Biochemist: This site on Gamma-glutamylcyclotransferase from Cyanophyceae mixes aromatic and aliphatic side chains with aspartate-rich loops and a few arginines. How does an antibody Fv cover the greasy parts while satisfying the charges?

The target: MRVFVYGTLKPGERFHQSYCADRLTSAQPAIARGQLFHLSLCGYPAMIVGDRQVRGFLLSFTEPSILSNLDWLEDYDPNSSPELNDYNRQEIEVFDTDGNSLGQAWAYIMNPERVRANGGIDLIDGWWEGNKY

The starting Fv, numbered sequentially along each chain: VH: EVKLVESGGGLVQPGGSLKLSCATSGFTLSRSNMYWVRQNSEKRLEWVAFIKPGPSSIFYADIVKGRFTISRDNAKNTLYLQMSRLKSEDTAMYYCTRYDKSLDSETLELNLKGDWGQGTLVTVSA VL: DIQMTQTTSSLSASLGDRVTISCRASQDIKNPLNWYQQKPDGTVKLLIFYASSRASGVPSRFSGSGSGTDYSLTISNLEQEDIATYFCQQDRTRPYTFGGGTKLEIL

Here is the predicted structure of the unmutated complex.
Amino acid sequence: MRVFVYGTLKPGERFHQSYCADRLTSAQPAIARGQLFHLSLCGYPAMIVGDRQVRGFLLSFTEPSILSNLDWLEDYDPNSSPELNDYNRQEIEVFDTDGNSLGQAWAYIMNPERVRANGGIDLIDGWWEGNKY
Amino acid sequence: EVKLVESGGGLVQPGGSLKLSCATSGFTLSRSNMYWVRQNSEKRLEWVAFIKPGPSSIFYADIVKGRFTISRDNAKNTLYLQMSRLKSEDTAMYYCTRYDKSLDSETLELNLKGDWGQGTLVTVSA
Amino acid sequence: DIQMTQTTSSLSASLGDRVTISCRASQDIKNPLNWYQQKPDGTVKLLIFYASSRASGVPSRFSGSGSGTDYSLTISNLEQEDIATYFCQQDRTRPYTFGGGTKLEIL
């Protein structure tokens, strides 16, 4: 089970050690297609569907149950209508830093209208740092 | 120290209106998930409404949808529940609650901040 | 909606006992389950979240367990201050529903 992370779950960010570090089989730099924002009204990032580059990490786990833990942490309700969730989990293609496909991974994606409503600040370089905000 | 103090409860006739307030301190209201939860005379707990950070994430229980409005004033650190068209089944103790998942800064463990206020009683009676 | 059932509405015990309070979900909730303590004065405190994690400041004599549909709160070495009503709540799926409560009493 593999997850693309771009925010608080990245290595060196706030929640990585608590949720990720003891359960990983690998972590590698990765790129996904999309657009990345800092949500000024919320204090955390969001990725939307798009054509630019979002820089993050591909995390691999041995236990498929970690996905339920991440859903809880991200406050994603799989039984809600998607418009009621802040984030919705979907599979996306991820790439290594050389542009080679690494295949599909799970990611938490926000609706663009919700990003705007939450004061989204465009992160043009596709990289979020928790200590910057 | 986190504090949640509800007020504005009272006796009201069916069809009436009340506005509940929850004064908050010890945390950043604008970045918190906040709920109203009620407990009826049979001691049954049910959530009523919640509001997430930012202006776009408000959710209501079906039985109050269209009659109740949750809101907050971040400058005053106050959460509100505007209740209208009240029914006898709305009689309950109303609690303001915090529901934030966070990393504990001292232990570095995941935590749930689930603070509750003392409640304010709403009685809907003819 | 996910129904949460606490079939035991009242439980009697003595100081120093080990007691177990049960909670069943109407479907697999995969661990998002919280336990709350409501004192007789109405004060409510979070004890356990995510089935087994203790909230900050909660004594180690409180422990949570379970998975799937079946969850339990265990109080070891019962103390006078533990006399309360205990509620479970699932936070897997909105609406986040509560059990009916289990009142713990001394006989």

Structural biologist: All structures and binding effects here are computed predictions, not measurements. Initially, both chains surround the target's Trp72, while heavy-chain Lys52 and Lys101 and light-chain Arg94 meet its aspartates. Each variant is made from the running best and compared with it.

Biochemist: What comes of heavy-chain Leu103Thr with light-chain Pro32Thr and Thr93Ser?

Structural biologist: Predicted binding is about unchanged, so the start remains the running best. In CDR-H3, Thr103 trades leucine's packing against the target's Arg14 and Phe15 for a hydrogen bond to Ser18. Light-chain Thr32 only grazes the target's Trp72, and Ser93 bonds to Asp77 instead of Asn79. Gains and losses may cancel.

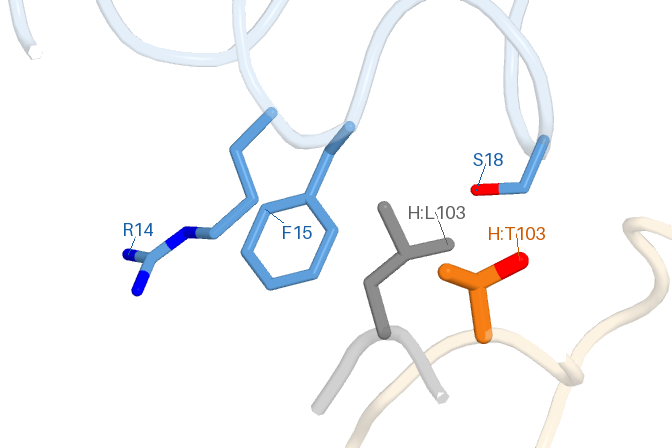
Heavy-chain Leu103Thr beside target Arg14, Phe15 and Ser18, with the old side chain gray, the new orange and the target blue. Each close-up shows one of several predicted models, with close polar atoms joined by dashes; only those that persist from model to model count as bonds in the text.

Biochemist: And light-chain Pro32Ala, Phe49Trp and Tyr50Asp?

Structural biologist: The calculation strongly disfavors them, and they are dropped. All three original residues lie against the target's Trp72, with Tyr50 also hydrogen-bonding to Asn69. No reliable pose emerges, so disruption of that nonpolar cradle is only an inference.

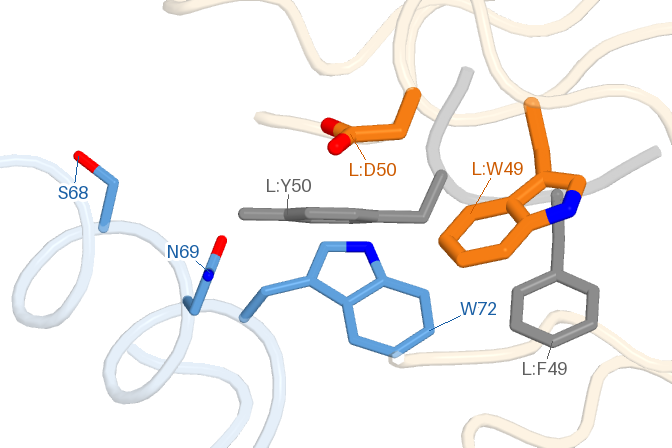
Light-chain Tyr50Asp and Phe49Trp with target Ser68, Asn69 and Trp72.

Biochemist: What about heavy-chain Pro53Tyr, Ser56Gly and Ser102Asp?

Structural biologist: The modelled interface is about as good as before, and nothing is kept. In CDR-H2, Tyr53 retains proline's contact with the target's Cys42, reaches Asn118, and hydrogen-bonds to Tyr44 and Arg114. The other two positions lose only glancing contacts. Why the additions bring no gain is unclear.

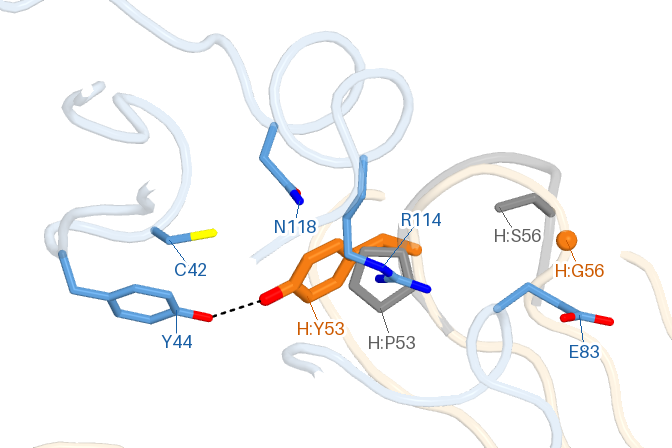
Heavy-chain Pro53Tyr and Ser56Gly near target Cys42, Tyr44 and Arg114, with the old binder overlaid on the new pose.

Biochemist: Suppose we combine heavy-chain Lys52Tyr and Pro53Ile with light-chain Thr93Ile?

Structural biologist: That variant is predicted to bind far more weakly and is discarded. Tyrosine cannot reproduce Lys52's salt bridges to the target's Asp75 and Asp86, nor isoleucine Thr93's side-chain hydrogen bond to Asn79. Either loss could matter, but the pose is too uncertain to tell.

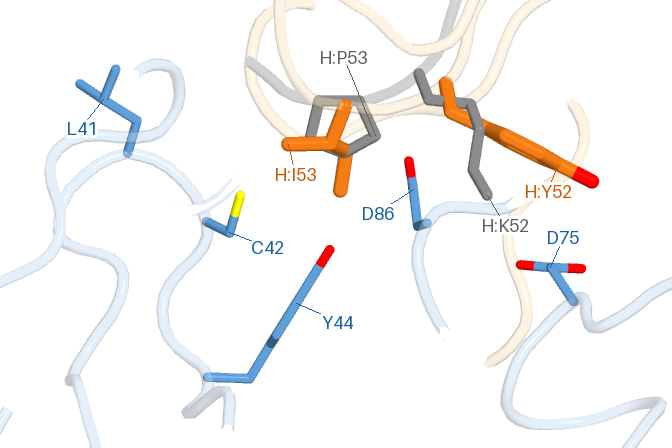
Heavy-chain Lys52Tyr and Pro53Ile with target Cys42, Asp75 and Asp86.

Biochemist: How do heavy-chain Gly54Leu and Ile58Pro fare with light-chain Lys30Tyr?

Structural biologist: The modelled interface improves, making this the running best. Where glycine merely brushed the target, heavy-chain Leu54 packs against Ala117 and its backbone hydrogen-bonds to Arg114 and Asn118. Heavy-chain Pro58 grazes the target's Leu84, and in CDR-L1, Tyr30 settles against Ser68, which lysine hardly reached. Closer fit on both flanks may explain the gain.

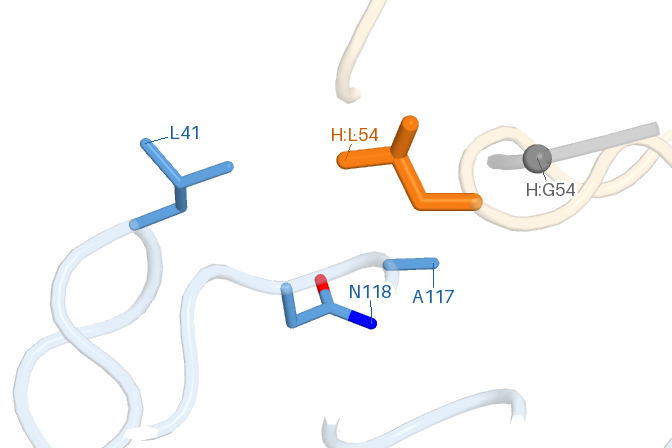
Heavy-chain Gly54Leu near target Leu41, Ala117 and Asn118, with the old binder overlaid on the new pose.

Biochemist: What happens with heavy-chain Phe50Tyr, Leu54Ala and Pro58Leu?

Structural biologist: They are expected to hurt, so the running best stands. Ala54 loses leucine's packing and backbone bonds, while positions 50 and 58 make no steady contact. Leucine's bulk may help seat this loop, although the replacement is not tested alone.

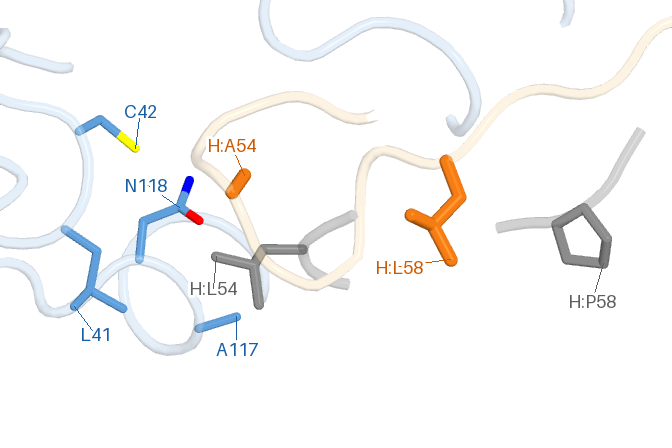
Heavy-chain Leu54Ala and Pro58Leu with target Cys42, Ala117 and Asn118.

Biochemist: And heavy-chain Arg31Leu with light-chain Arg92Gln and Thr93Ser?

Structural biologist: This set is predicted to impair binding and is left behind. In CDR-H1, Leu31 still packs against the target's Leu41. Light-chain Gln92 loses faint contacts with the target's Asp71 and Asp77, while Ser93 bonds to Asp77 instead of resting on Asn79. Removing positive charge near an acidic surface could cost something, but the contacts give no clear cause.

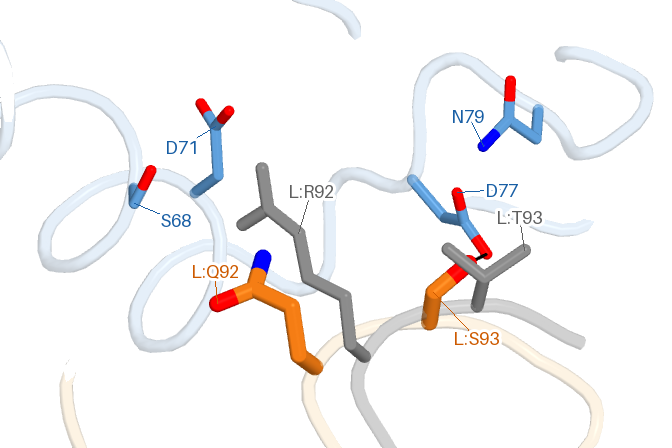
Light-chain Thr93Ser and Arg92Gln with target Asp71, Asp77 and Asn79.

Biochemist: What do heavy-chain Leu29Phe, Leu103Val and Leu108Asn do?

Structural biologist: The variant is predicted to bind more tightly and becomes the running best. Val103 preserves packing on the target's Arg14 and Phe15, and Asn108 lies against Arg14, which leucine only skimmed. Phe29 makes no steady contact. The snugger CDR-H3 may contribute, even though heavy-chain Lys101 loses its salt bridge to the target's Asp75 and Lys52 approaches the like-charged Arg114.

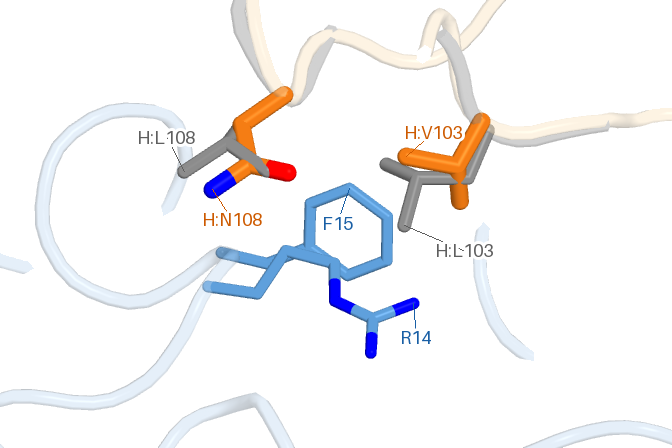
Heavy-chain Leu103Val and Leu108Asn beside target Arg14 and Phe15.

Biochemist: What about heavy-chain Asn108Leu with light-chain Tyr30Lys and Asp91Glu?

Structural biologist: The modelled interface deteriorates sharply, so none is kept. Heavy-chain Leu108 exchanges packing on the target's Arg14 for a backbone bond to Ser18. Light-chain Lys30 touches the target's Ser68 but loses tyrosine's contact with Ser65. Glu91 still hydrogen-bonds to Trp72, though its extra length might disturb CDR-L3.

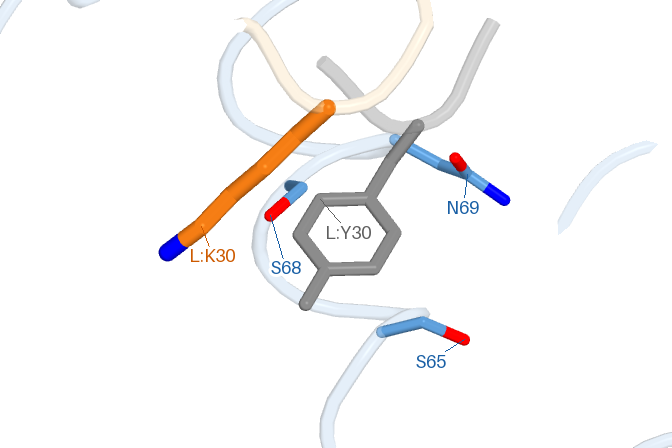
Light-chain Tyr30Lys with target Ser65, Ser68 and Asn69.

Biochemist: And heavy-chain Ser57Ala with light-chain Arg92Gln and Thr93Ser?

Structural biologist: The calculation is essentially indifferent, and the running best stays. Heavy-chain position 57 remains marginal. Light-chain Gln92 swaps a salt bridge to the target's Asp71 for a bond to the Ser68 backbone, and Ser93 holds Asp77 but releases Asn79. This pair's tolerance casts suspicion on heavy-chain Arg31Leu earlier, although the background differs.

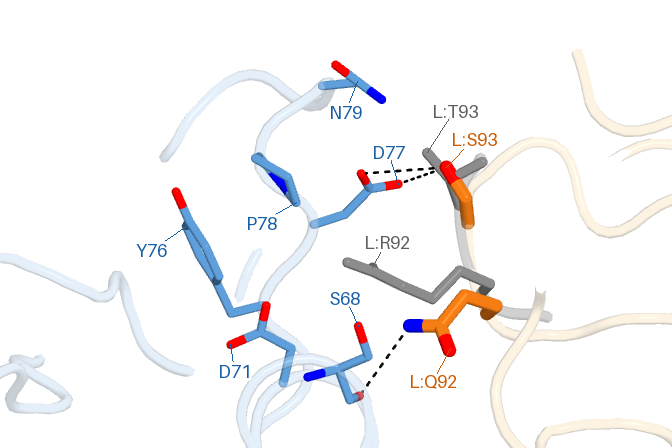
Light-chain Thr93Ser and Arg92Gln with target Ser68, Asp71, Asp77 and Asn79.

Biochemist: How about heavy-chain Pro55Gln and Tyr99Ile with light-chain Asp91Met?

Structural biologist: They are heavily disfavored by the calculation and dropped. Heavy-chain Gln55 gives up proline's packing on the target's Glu113 and Arg114, and Ile99 loses a slight contact with Trp72. Light-chain Met91 lacks the carboxylate that presumably accepts a hydrogen bond from that tryptophan's ring NH.

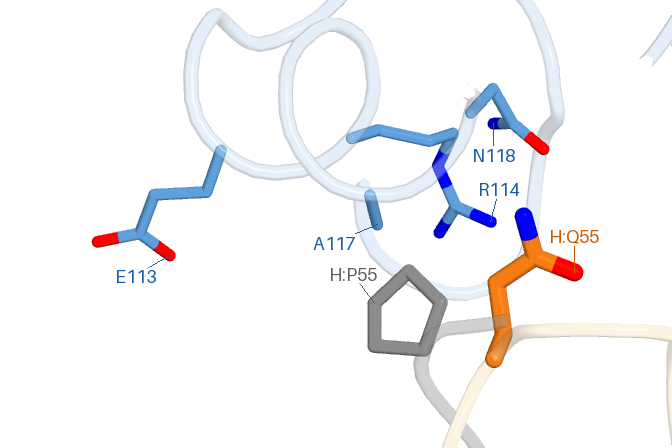
Heavy-chain Pro55Gln with target Glu113, Arg114 and Ala117.

Biochemist: What follows from heavy-chain Pro55Trp and Phe59Val with light-chain Pro32Val?

Structural biologist: Much weaker binding is predicted, leaving the running best in place. Heavy-chain Trp55 contacts the target's Arg114 but not Glu113, and the smaller Val59 scarcely reaches Leu84. Light-chain Val32 still meets the target's Trp72. Heavy-chain Lys52 loses packing too, suggesting that CDR-H2 sits less well.

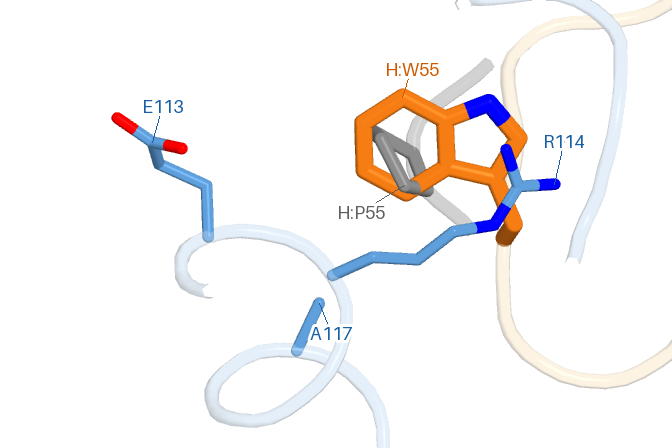
Heavy-chain Pro55Trp with target Glu113, Arg114 and Ala117.

Biochemist: And heavy-chain Arg31Lys and Phe59Ile with light-chain Arg92Ile?

Structural biologist: These are expected to hurt considerably and are not retained. Heavy-chain Lys31 and Ile59 keep their contacts with the target's Leu41 and Leu84. Light-chain Ile92 loses the salt bridge to the target's Asp71, but so did the tolerated glutamine. Perhaps this spot needs a polar side chain; the contacts do not account for so large a drop.

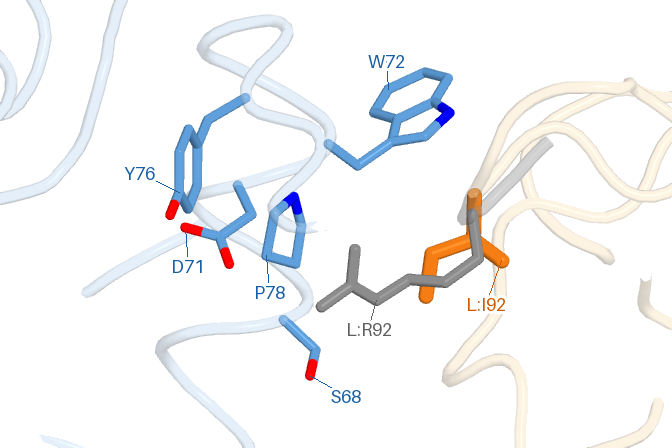
Light-chain Arg92Ile with target Ser68, Asp71 and Trp72.

Biochemist: What about light-chain Tyr30His, Asp91Leu and Arg94Asn?

Structural biologist: The variant is predicted to bind more weakly and is set aside. His30 keeps the target's Ser65 and gains a backbone bond to Asn69, but leaves Ser68. Leu91 loses the bond to Trp72. Asn94 hydrogen-bonds to the target's Asp77, Asn79 and Ser80, yet, being short and neutral, cannot replace arginine's salt bridge to Asp75 or its reach to Leu84 and Asn85.

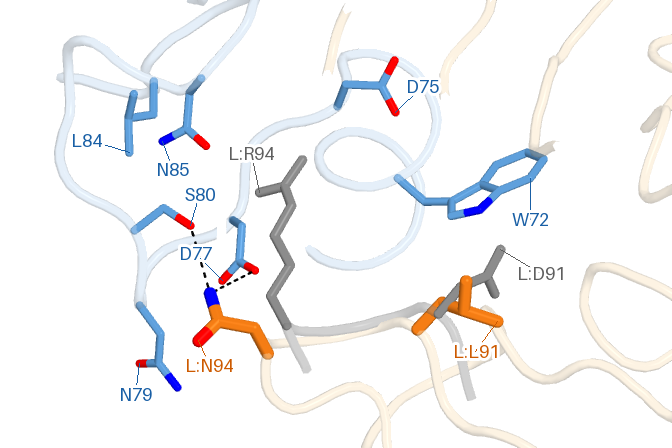
Light-chain Arg94Asn and Asp91Leu with target Trp72, Asp75, Asp77 and Ser80.

Biochemist: And heavy-chain Met34Ile and Lys113Asp with light-chain Thr93Ser?

Structural biologist: They are predicted to improve binding, and all are kept. Neither heavy-chain position steadily touches the target, and light-chain Ser93 bonds to the target's Asp77 and Asn79 just as threonine does. Heavy-chain Ser57 gains packing on the target's Glu83, and light-chain Arg94 on Leu84, so the benefit may be indirect.

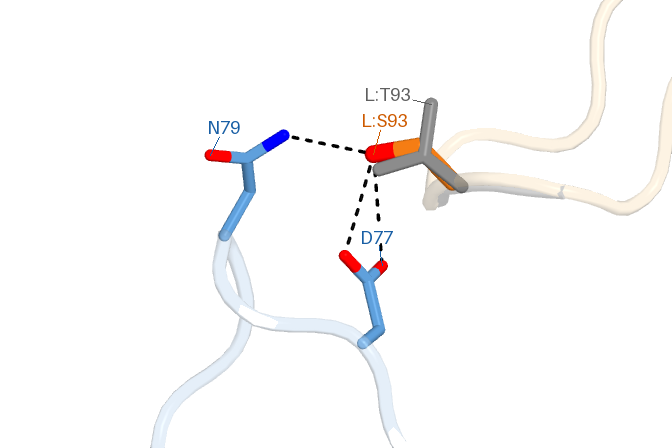
Light-chain Thr93Ser with target Asp77 and Asn79.

Biochemist: Which design is best overall?

Structural biologist: That last one, which is predicted to bind far more tightly than the start, with a confidently modelled interface. It carries heavy-chain Leu29Phe, Met34Ile, Gly54Leu, Ile58Pro, Leu103Val, Leu108Asn and Lys113Asp, plus light-chain Lys30Tyr and Thr93Ser.

Its sequence: VH: EVKLVESGGGLVQPGGSLKLSCATSGFTFSRSNIYWVRQNSEKRLEWVAFIKPLPSSPFYADIVKGRFTISRDNAKNTLYLQMSRLKSEDTAMYYCTRYDKSVDSETNELNLDGDWGQGTLVTVSA VL: DIQMTQTTSSLSASLGDRVTISCRASQDIYNPLNWYQQKPDGTVKLLIFYASSRASGVPSRFSGSGSGTDYSLTISNLEQEDIATYFCQQDRSRPYTFGGGTKLEIL

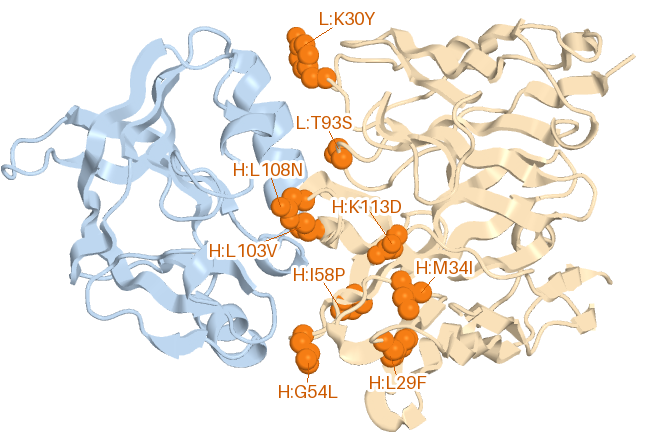
The final complex, with the target pale blue, the binder pale orange and side chains that differ from the start as orange spheres.

Biochemist: So what does this target want?

Structural biologist: The predictions favor enclosing its Trp72 with light-chain Pro32, Phe49 and Tyr50 and heavy-chain Lys101 and Leu110, with light-chain Asp91 as a short hydrogen-bond acceptor. Its Asp75 and Asp86 suit long, positive side chains, supplied by heavy-chain Lys52 and, for Asp75, light-chain Arg94. Light-chain 92 appears to suit a polar residue, and 93 a small hydroxyl.

Around that core, they favor heavy-chain Leu54 and Pro55 against the target's Arg114 helix, Phe59 on Leu84, Arg31 on Leu41 and Val103 on Arg14 and Phe15, with light-chain Tyr30 over Ser65 and Ser68. They argue against removing the charges facing Asp75, making light-chain 91 or 92 greasy, remodelling the aromatic pair beside Trp72, or replacing heavy-chain Pro55. Because the replacements come in groups, each single-position preference remains an inference.